How can an antibody grip a site where greasy helix side chains sit beside a loop rich in polar and charged groups? Nonpolar surface favors burial, but polar groups need new partners when they lose their water. That is the problem posed here by the DNA-binding protein STK_13740 from Sulfurisphaera tokodaii.

Target sequence: MSDEYDAELDELLRRKALEQQRKALEEQQRKAELEAKKDAILRVILTPEARQRLANVKLVKPELAEAIENQLIALAQSGRIQAPITDEELKEILAQLTNQTRKDYKITIRERGWK

Starting antibody Fv: VH: EVQLVESGGGLVQPGGSLRLSCAASGFTFSSFFMNWVRQAPGKGLEWVGEIRNKLGGYTTHYAESVKGRFTISRDDSKNSLYLQMNSLKTEDTAVYYCARLPPLSKFSRNPLDYMAPWGQGTTVTVSS VL: DIVMTQTPLSLSVTPGQPASISCKSSQSLEFAFGITLLNWVLQKPGQSPQRLIYEVSNRDSGVPDRFSGSGSGTDFTLKISRVEAEDVGVYYCMQDADGWTFGQGTKLEIK

Here is the predicted structure of the unmutated complex.
Amino acid sequence: MSDEYDAELDELLRRKALEQQRKALEEQQRKAELEAKKDAILRVILTPEARQRLANVKLVKPELAEAIENQLIALAQSGRIQAPITDEELKEILAQLTNQTRKDYKITIRERGWK
Amino acid sequence: EVQLVESGGGLVQPGGSLRLSCAASGFTFSSFFMNWVRQAPGKGLEWVGEIRNKLGGYTTHYAESVKGRFTISRDDSKNSLYLQMNSLKTEDTAVYYCARLPPLSKFSRNPLDYMAPWGQGTTVTVSS
Amino acid sequence: DIVMTQTPLSLSVTPGQPASISCKSSQSLEFAFGITLLNWVLQKPGQSPQRLIYEVSNRDSGVPDRFSGSGSGTDFTLKISRVEAEDVGVYYCMQDADGWTFGQGTKLEIK
């Protein structure tokens, strides 16, 4: 039988653990929602063959593939590309990106929501 | 051939309303962001606003001078762009043009897609 | 909003002479892949506007090579190497990176 101090401390620790678990679940849900939105956009802007090529790149160089995905999504949402991007076009984009310094190519895309 | 044809202009009193249309042909209208641009008599060109495509959520953005009074809409099944103008003022008197947002030349597979055609415009006169 | 400022606002040029129009933006117009979203538009008397130059320096189809665009960042220039009578009109620089914004226009006339 815990004394009064032990029971109060146990309850405070339990509340803190539950709060941290809730925050972790909220973060996991937010991340999953973001990935689902990205996947939906990618299915519209890439042909099936192009999506497969990018999936293969993700197996070997996951950080590069994710950066390319984010750039392609941003270009599509800015109205600056013609969808869907074919496998041949994606190969050209990938070749261009691997032959140049990527830090020199920043995509500045302005969300119209700040207006 | 890529064409944009504006219509629906006319004479209207201050405080009145008018709806402009833009008929598009010769390109895949649904893929493009669309814009309205106007030119008051003797003045320069002024952007009115945009409407994005389906991938862009059909969101709209407006110049401050028309925000709250004008509404841009589109009907992709009819290849048509619209401008609903409410609470019209004399300073809204202008020729109104529609225009599409071209893709980057690097990311366009059809040369016709980065043409920037302008129609003849449609004239709106707001006068008592 | 991105503000576009043109100078001069008016030019009077003897035929055969060069002309130069300056355009400054309040923000960088650089976009992805080294592309800068700056355009030049001409409106001839009694006509609708027509684009001449896109992405700083690319001439649209049918635009004579006496027209050239240059610049980077926030500073841009349109040059006409030898002005002809058909070049009269109002020239606008214009950005389409964040909404559309036009310069005030430069009226080109023949002396």
């Amino acid at each position: 039988m815990s004394d009064e101090y032990d029971a109060e401390l146990d309850e405070l620790l339990r509340r803190k653990a539950l709060e941290q678990q809730r925050k972790a679940l909220e973060e996991q849900q937010r991340k999953a929602e973001l990935e689902a939105k990205k996947d939906a956009i990618l299915r519209v802007i890439l042909t099936p063959e192009a999506r497969q090529r990018l999936a293969n790149v993700k197996l070997v160089k996951p950080e590069l593939a994710e950066a390319i995905e984010n750039q392609l999504i941003a270009l599509a949402q800015s109205g600056r590309i013609q969808a869907p991007i074919t496998d041949e076009e994606l190969k050209e984009i990938l070749a261009q990106l691997t032959n140049q310094t990527r830090k020199d190519y920043k995509i500045t895309i302005r969300e119209r929501g700040w207006k | 051939e890529v064409q944009l044809v504006e219509s629906g202009g006319g004479l209207v009193q201050p405080g009145g309303s008018l709806r402009l249309s833009c008929a598009a042909s010769g390109f895949t209208f649904s893929s493009f962001f669309m814009n309205w641009v106007r030119q008051a008599p003797g003045k320069g060109l002024e952007w009115v606003g945009e409407i994005r495509n389906k991938l862009g959520g059909y969101t709209t953005h407006y110049a401050e001078s028309v925000k709250g009074r004008f509404t841009i809409s589109r009907d992709d099944s009819k290849n048509s762009l619209y401008l609903q103008m409410n609470s019209l003022k004399t300073e809204d008197t202008a020729v109104y043009y529609c225009a599409r947002l071209p893709p980057l030349s690097k990311f366009s597979r059809n040369p016709l897609d980065y043409m920037a055609p302008w129609g003849q415009g449609t004239t709106v006169t707001v006068s008592s | 909003d991105i503000v576009m400022t043109q100078t001069p606002l008016s030019l009077s040029v003897t035929p055969g002479q060069p002309a130069s129009i300056s355009c400054k933006s309040s923000q960088s117009l650089e976009f992805a892949f080294g592309i800068t979203l700056l355009n030049w538009v001409l409106q001839k008397p009694g006509q609708s506007p027509q684009r001449l130059i896109y992405e700083v320096s690319n001439r649209d189809s049918g635009v004579p090579d006496r027209f050239s665009g240059s610049g980077s960042g926030t500073d841009f220039t349109l040059k006409i190497s030898r002005v002809e009578a058909e070049d009269v009109g109002v020239y606008y620089c214009m950005q389409d990176a964040d909404g559309w914004t036009f310069g005030q226009g430069t009226k080109l006339e023949i002396k």

All structures and changes in binding described here are predicted, not measured. Numbering runs sequentially along each chain, without an antibody scheme.

At the start, the heavy-chain CDR-H3 loop lies against the target loop around Arg80 and Gln82, while light-chain CDR-L1 reaches target Leu75 and the C-terminal tail. Each trial is built on and compared with the best design so far, called the reference.

## Trial 1: Heavy-chain P103Y

Does predicted binding survive heavy-chain P103Y intact?

Result: Yes, and it improves. In CDR-H3, proline rests against target Arg80 and Gln82. Tyrosine keeps both and adds Gly79 and Ile81, suggesting that broader coverage of this loop helps. The mutation joins the reference.

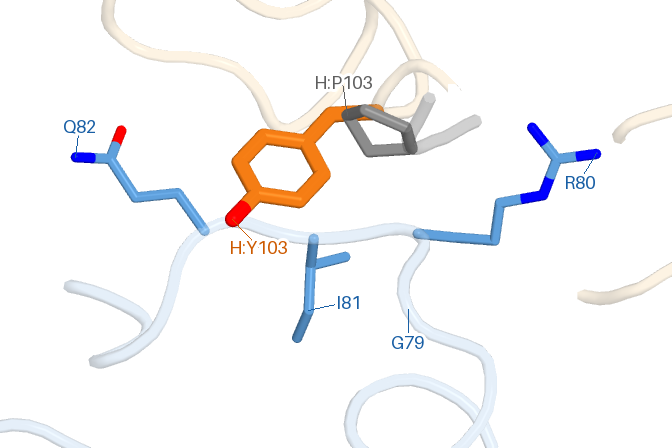
Heavy-chain P103Y beside target Gly79 through Gln82, with the old side chain gray, the new one orange and target residues blue. Each close-up shows one of several predicted models, with close polar atoms joined by dashes; some don't hold up in repeat predictions, and the text doesn't count them.

## Trial 2: Light-chain D96R

Does light-chain D96R strengthen or weaken the modelled complex?

Result: It does neither. Reversing this CDR-L3 charge removes a salt bridge to target Arg80, although the backbone still hydrogen-bonds to that residue. The pose shifts, and new heavy-chain contacts with the target's tail may compensate. The reference keeps aspartate.

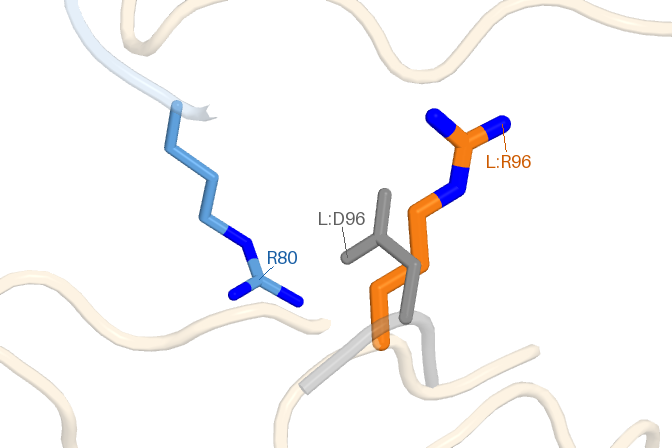
Light-chain D96R near target Arg80, with the old binder overlaid on the new pose.

## Trial 3: Heavy-chain Y103L

What verdict describes the predicted binding consequence of heavy-chain Y103L?

Result: None. Leucine gives up target Gly79 but covers Arg80, Ile81 and Gln82. Both leucine and tyrosine reach Ile81, which proline does not, so reach may matter more than aromaticity. The pose also shifts, separating heavy-chain Arg109 from its partners while heavy-chain Arg52 gains a salt bridge to target Glu111. Tyrosine stays.

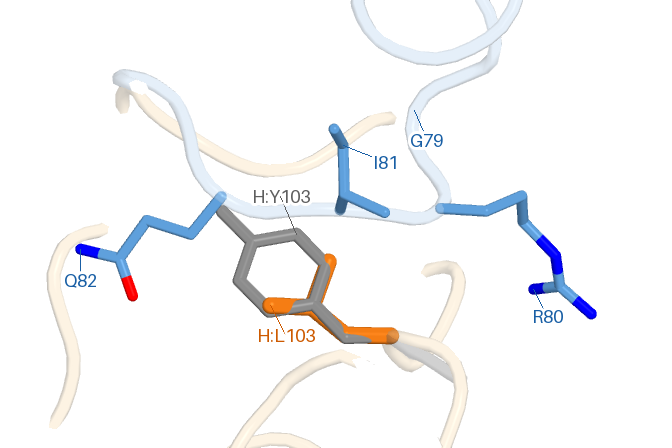
Heavy-chain Y103L beside target Gly79 through Gln82, with the old binder superimposed.

## Trial 4: Heavy-chain D113Q and light-chain F33W

With heavy-chain D113Q and light-chain F33W, would you expect a stronger or weaker binder?

Result: Stronger, by prediction. In CDR-H3, aspartate only grazes target Gln82, whereas the longer, neutral glutamine hydrogen-bonds to it. In CDR-L1, tryptophan retains target Leu75 but trades Gln71, Ile93 and Leu97 for Tyr105 and Ile107. This trial cannot divide the credit, and both mutations enter the reference.

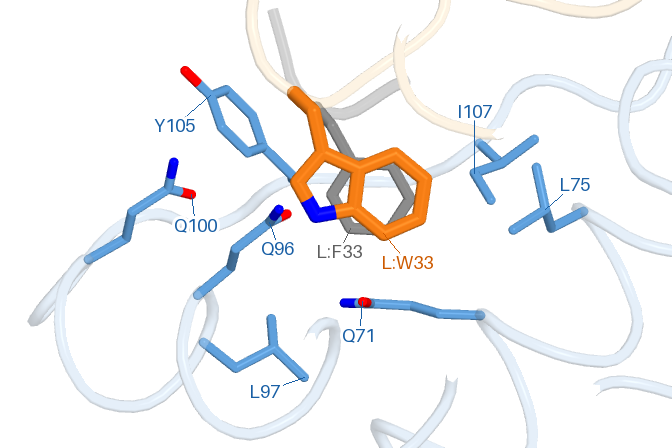
Light-chain F33W among target Gln71, Leu75, Leu97, Tyr105 and Ile107, with the old binder overlaid.

## Trial 5: Heavy-chain Q113S

What is the effect of heavy-chain Q113S on computed binding?

Result: Negative. Serine makes no lasting target contact, probably because it is too short to reach Gln82. Heavy-chain Arg109 also loses its hydrogen bonds to target Gln82 and Pro84, so the glutamine may support a wider polar network. It remains in the reference.

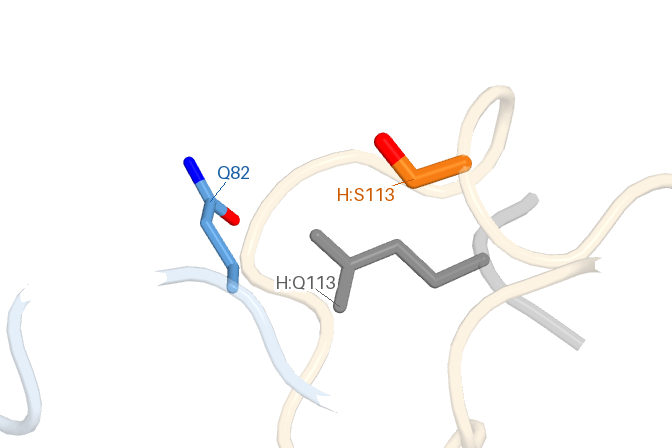
Heavy-chain Q113S with target Gln82.

## Trial 6: Heavy-chain R52W

Does modelled binding survive heavy-chain R52W?

Result: Yes, at about the same level. This CDR-H2 arginine hydrogen-bonds to the backbone of target Arg110. Tryptophan instead lies along Arg112 through Lys115 and bonds to the Lys115 backbone. The added contact brings no clear gain, perhaps because the tail is mobile, and the mutation is left out.

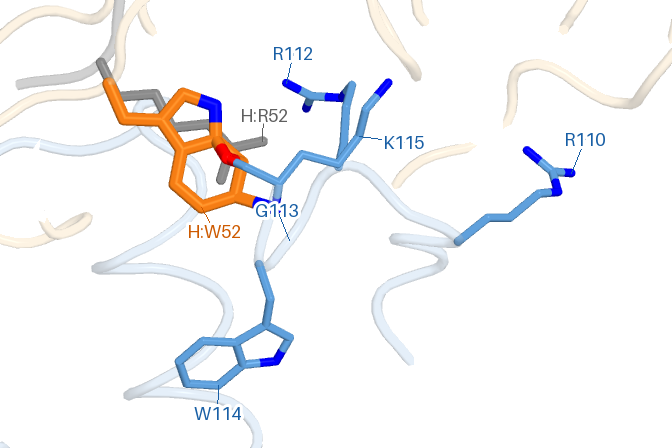
Heavy-chain R52W with target Arg110 and Arg112 through Lys115.

## Trial 7: Heavy-chain F107A

Is heavy-chain F107A predicted to strengthen or weaken the complex?

Result: Neither. This CDR-H3 phenylalanine touches a hydrophobic patch of target Leu75, Ile81 and Ile93, while alanine reaches only Ile81. Heavy-chain Arg52 gains tail contacts, but these do not clearly explain why losing the ring is tolerated. The reference is unchanged.

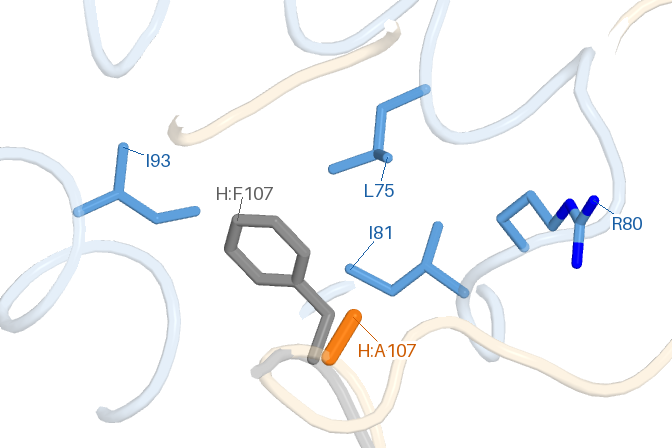
Heavy-chain F107A with target Leu75, Arg80, Ile81 and Ile93.

## Trial 8: Heavy-chain R109L and light-chain F31M

How would you sum up the predicted binding consequence of heavy-chain R109L with light-chain F31M?

Result: Decline, and a large one. The CDR-H3 arginine hydrogen-bonds to target Gln82 and the Pro84 backbone and forms a salt bridge with Glu89. A leucine side chain can do none of this, and it merely brushes Glu92. In CDR-L1, phenylalanine meets target Leu75, Ser78 and Ile107, whereas methionine finds no stable partner. The pose shifts too. Either mutation or both could be responsible, and neither is kept.

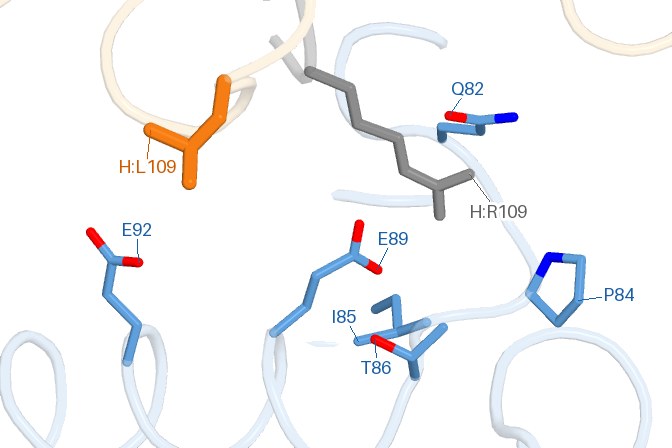
Heavy-chain R109L with target Gln82, Pro84, Glu89 and Glu92.

## Trial 9: Light-chain W33H

Would light-chain W33H give a stronger or weaker predicted binder?

Result: Neither; it is comparable to the reference. Tryptophan's contacts with target Leu75, Tyr105 and Ile107 give way to histidine touching Leu97 and hydrogen-bonding to Gln100. The smaller, more polar ring seems to make an even trade. Tryptophan stays.

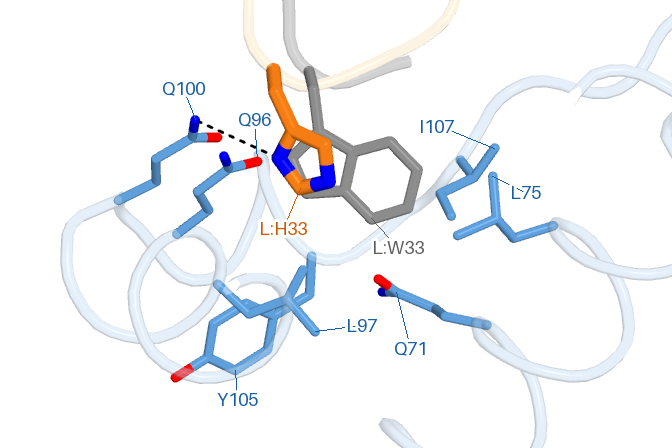
Light-chain W33H among target Leu75, Leu97, Gln100, Tyr105 and Ile107.

## Trial 10: Light-chain D96N

What is the computed effect of light-chain D96N on binding?

Result: Neutral. Like arginine earlier, asparagine loses the salt bridge to target Arg80 but preserves the backbone hydrogen bond. A negative charge therefore appears dispensable here, although the reference retains it.

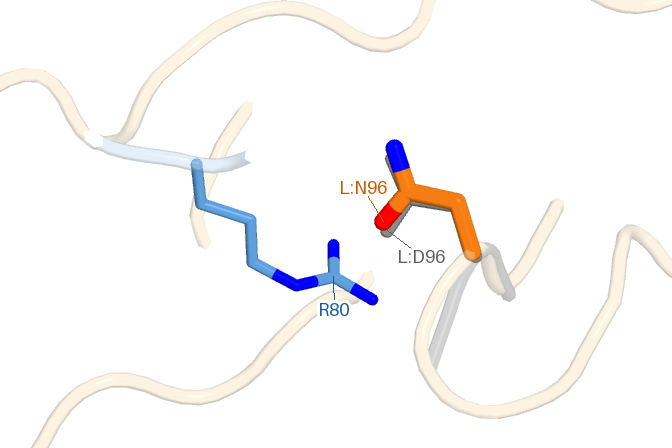
Light-chain D96N beside target Arg80.

## Trial 11: Heavy-chain F33Y and R52Q

Does predicted binding survive heavy-chain F33Y and R52Q together?

Result: Yes, essentially unchanged. In CDR-H1, tyrosine keeps phenylalanine's contacts with target Ser78 and Gly79, touches Arg110, and hydrogen-bonds to Trp114 and the Gln77 backbone. Heavy-chain Gln52 bonds to the target backbone at Arg112 instead of Arg110. Meanwhile, heavy-chain Leu55 exchanges target Ile45 and Ala76 for Val44 and Trp114. The new bonds may only repay the cost of displacing water. Neither mutation is carried forward.

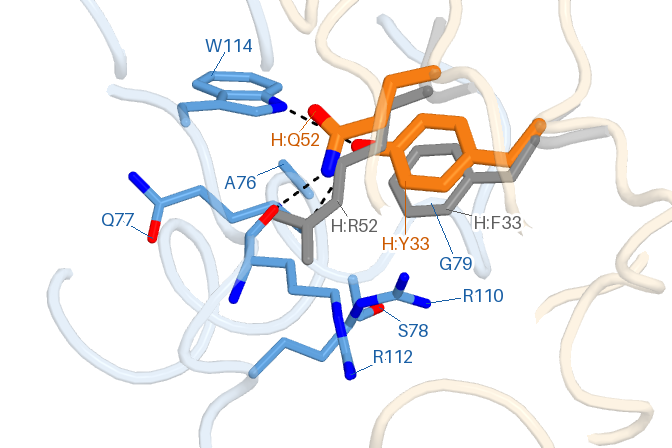
Heavy-chain F33Y and R52Q with target Ala76 through Gly79, Arg110, Arg112 and Trp114.

## Trial 12: Heavy-chain Q113D

Does heavy-chain Q113D strengthen or weaken the computed complex?

Result: It weakens it. Restoring aspartate reduces the hydrogen bond with target Gln82 to a glancing contact, and bonds elsewhere to target Arg80 and Pro84 disappear. Since light-chain Trp33 is still present, this reversal indicates that the glutamine contributes in its own right. The reference keeps it.

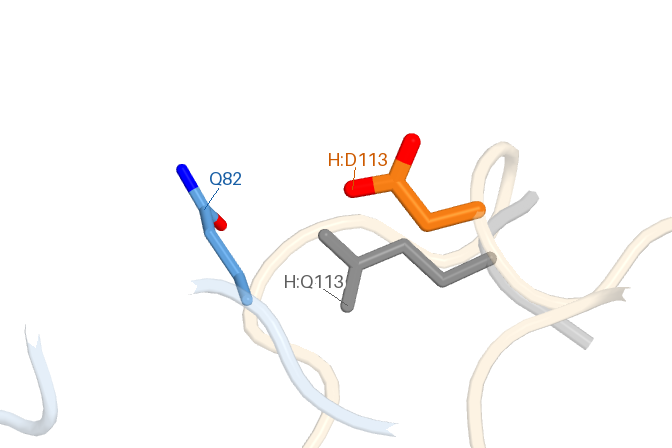
Heavy-chain Q113D with target Gln82.

## Trial 13: Heavy-chain L104Y

Which word describes the predicted binding consequence of heavy-chain L104Y?

Result: Improvement, though slight. Both residues lie against target Arg80 and share a backbone-to-backbone hydrogen bond with it, but tyrosine also extends from CDR-H3 to target Leu75. The pose shifts and light-chain Phe31 loses that same leucine, which may limit the gain. The mutation joins the reference.

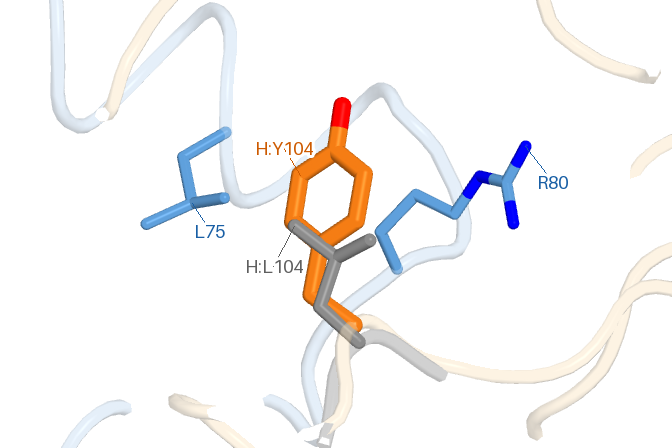
Heavy-chain L104Y with target Leu75 and Arg80, the old binder overlaid on the new pose.

## Trial 14: Heavy-chain K106W

With heavy-chain K106W, would you expect a stronger or weaker binder?

Result: Neither; predicted binding is much as before. This CDR-H3 lysine hydrogen-bonds to target Gln96, while tryptophan rests against Glu92 and Gln96. A large ring apparently offers no advantage on this polar helix surface, and light-chain Trp33 loses target Leu75. Lysine stays.

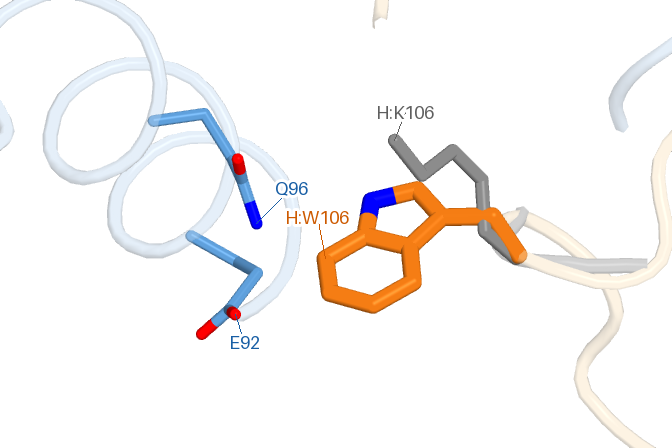
Heavy-chain K106W beside target Glu92 and Gln96, with the old binder superimposed.

## Trial 15: Heavy-chain R109L and light-chain W33F

What is the effect of heavy-chain R109L plus light-chain W33F on modelled binding?

Result: Negative. The antibody adopts a different pose. Leucine touches target Glu89 and Tyr105 but lacks arginine's bonds to Gln82, Pro84 and Glu89. Phenylalanine keeps tryptophan's contacts with target Leu75, Ile93 and Leu97 and adds Gln71 and Leu72. Both trials containing R109L fare worse, making it the likelier cause, but it is never tested alone. Neither mutation is adopted.

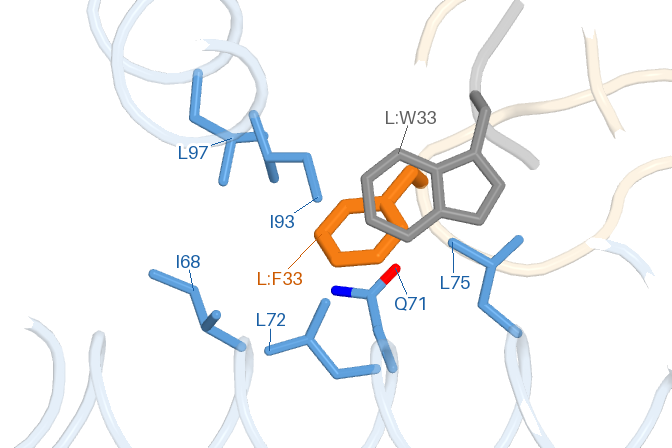
Light-chain W33F among target Ile68, Gln71, Leu72, Leu75, Ile93 and Leu97.

## Which design comes out best?

The reference from trial 13 does, carrying heavy-chain P103Y, L104Y and D113Q and light-chain F33W. It is predicted to bind far better than the start, with moderate confidence in the modelled interface.

Final sequence: VH: EVQLVESGGGLVQPGGSLRLSCAASGFTFSSFFMNWVRQAPGKGLEWVGEIRNKLGGYTTHYAESVKGRFTISRDDSKNSLYLQMNSLKTEDTAVYYCARLPYYSKFSRNPLQYMAPWGQGTTVTVSS VL: DIVMTQTPLSLSVTPGQPASISCKSSQSLEFAWGITLLNWVLQKPGQSPQRLIYEVSNRDSGVPDRFSGSGSGTDFTLKISRVEAEDVGVYYCMQDADGWTFGQGTKLEIK

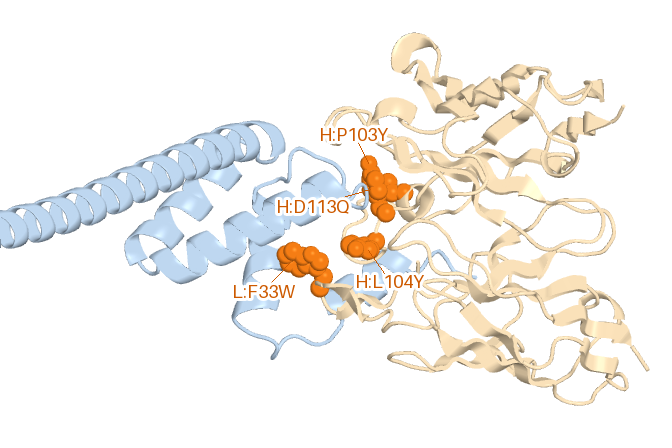
The final complex, with the target pale blue, the binder pale orange and side chains that differ from the start as orange spheres.

## What does this target want from a binder?

The predictions favor a CDR-H3 that covers target Gly79 through Gln82. Heavy-chain position 103 suits a side chain that reaches Ile81, either tyrosine or leucine. The backbones of heavy-chain residues 102 and 104 hold target Arg80, and tyrosine at 104 adds a little, probably by reaching Leu75.

Around target Gln82, they favor long hydrogen-bonding side chains. Glutamine at heavy-chain 113 outperforms serine and aspartate. Arginine at heavy-chain 109, linking target Gln82, Pro84 and Glu89, seems worth preserving, although one shifted pose loses those bonds without a net cost.

Light-chain position 33 accepts tryptophan or histidine, light-chain 96 needs no negative charge, and heavy-chain 107 tolerates alanine. Extra contacts with the target's tail bring no dependable gain. What the predictions discourage is a short side chain at heavy-chain 113 and, less certainly because they are never changed alone, the loss of heavy-chain Arg109 or light-chain Phe31.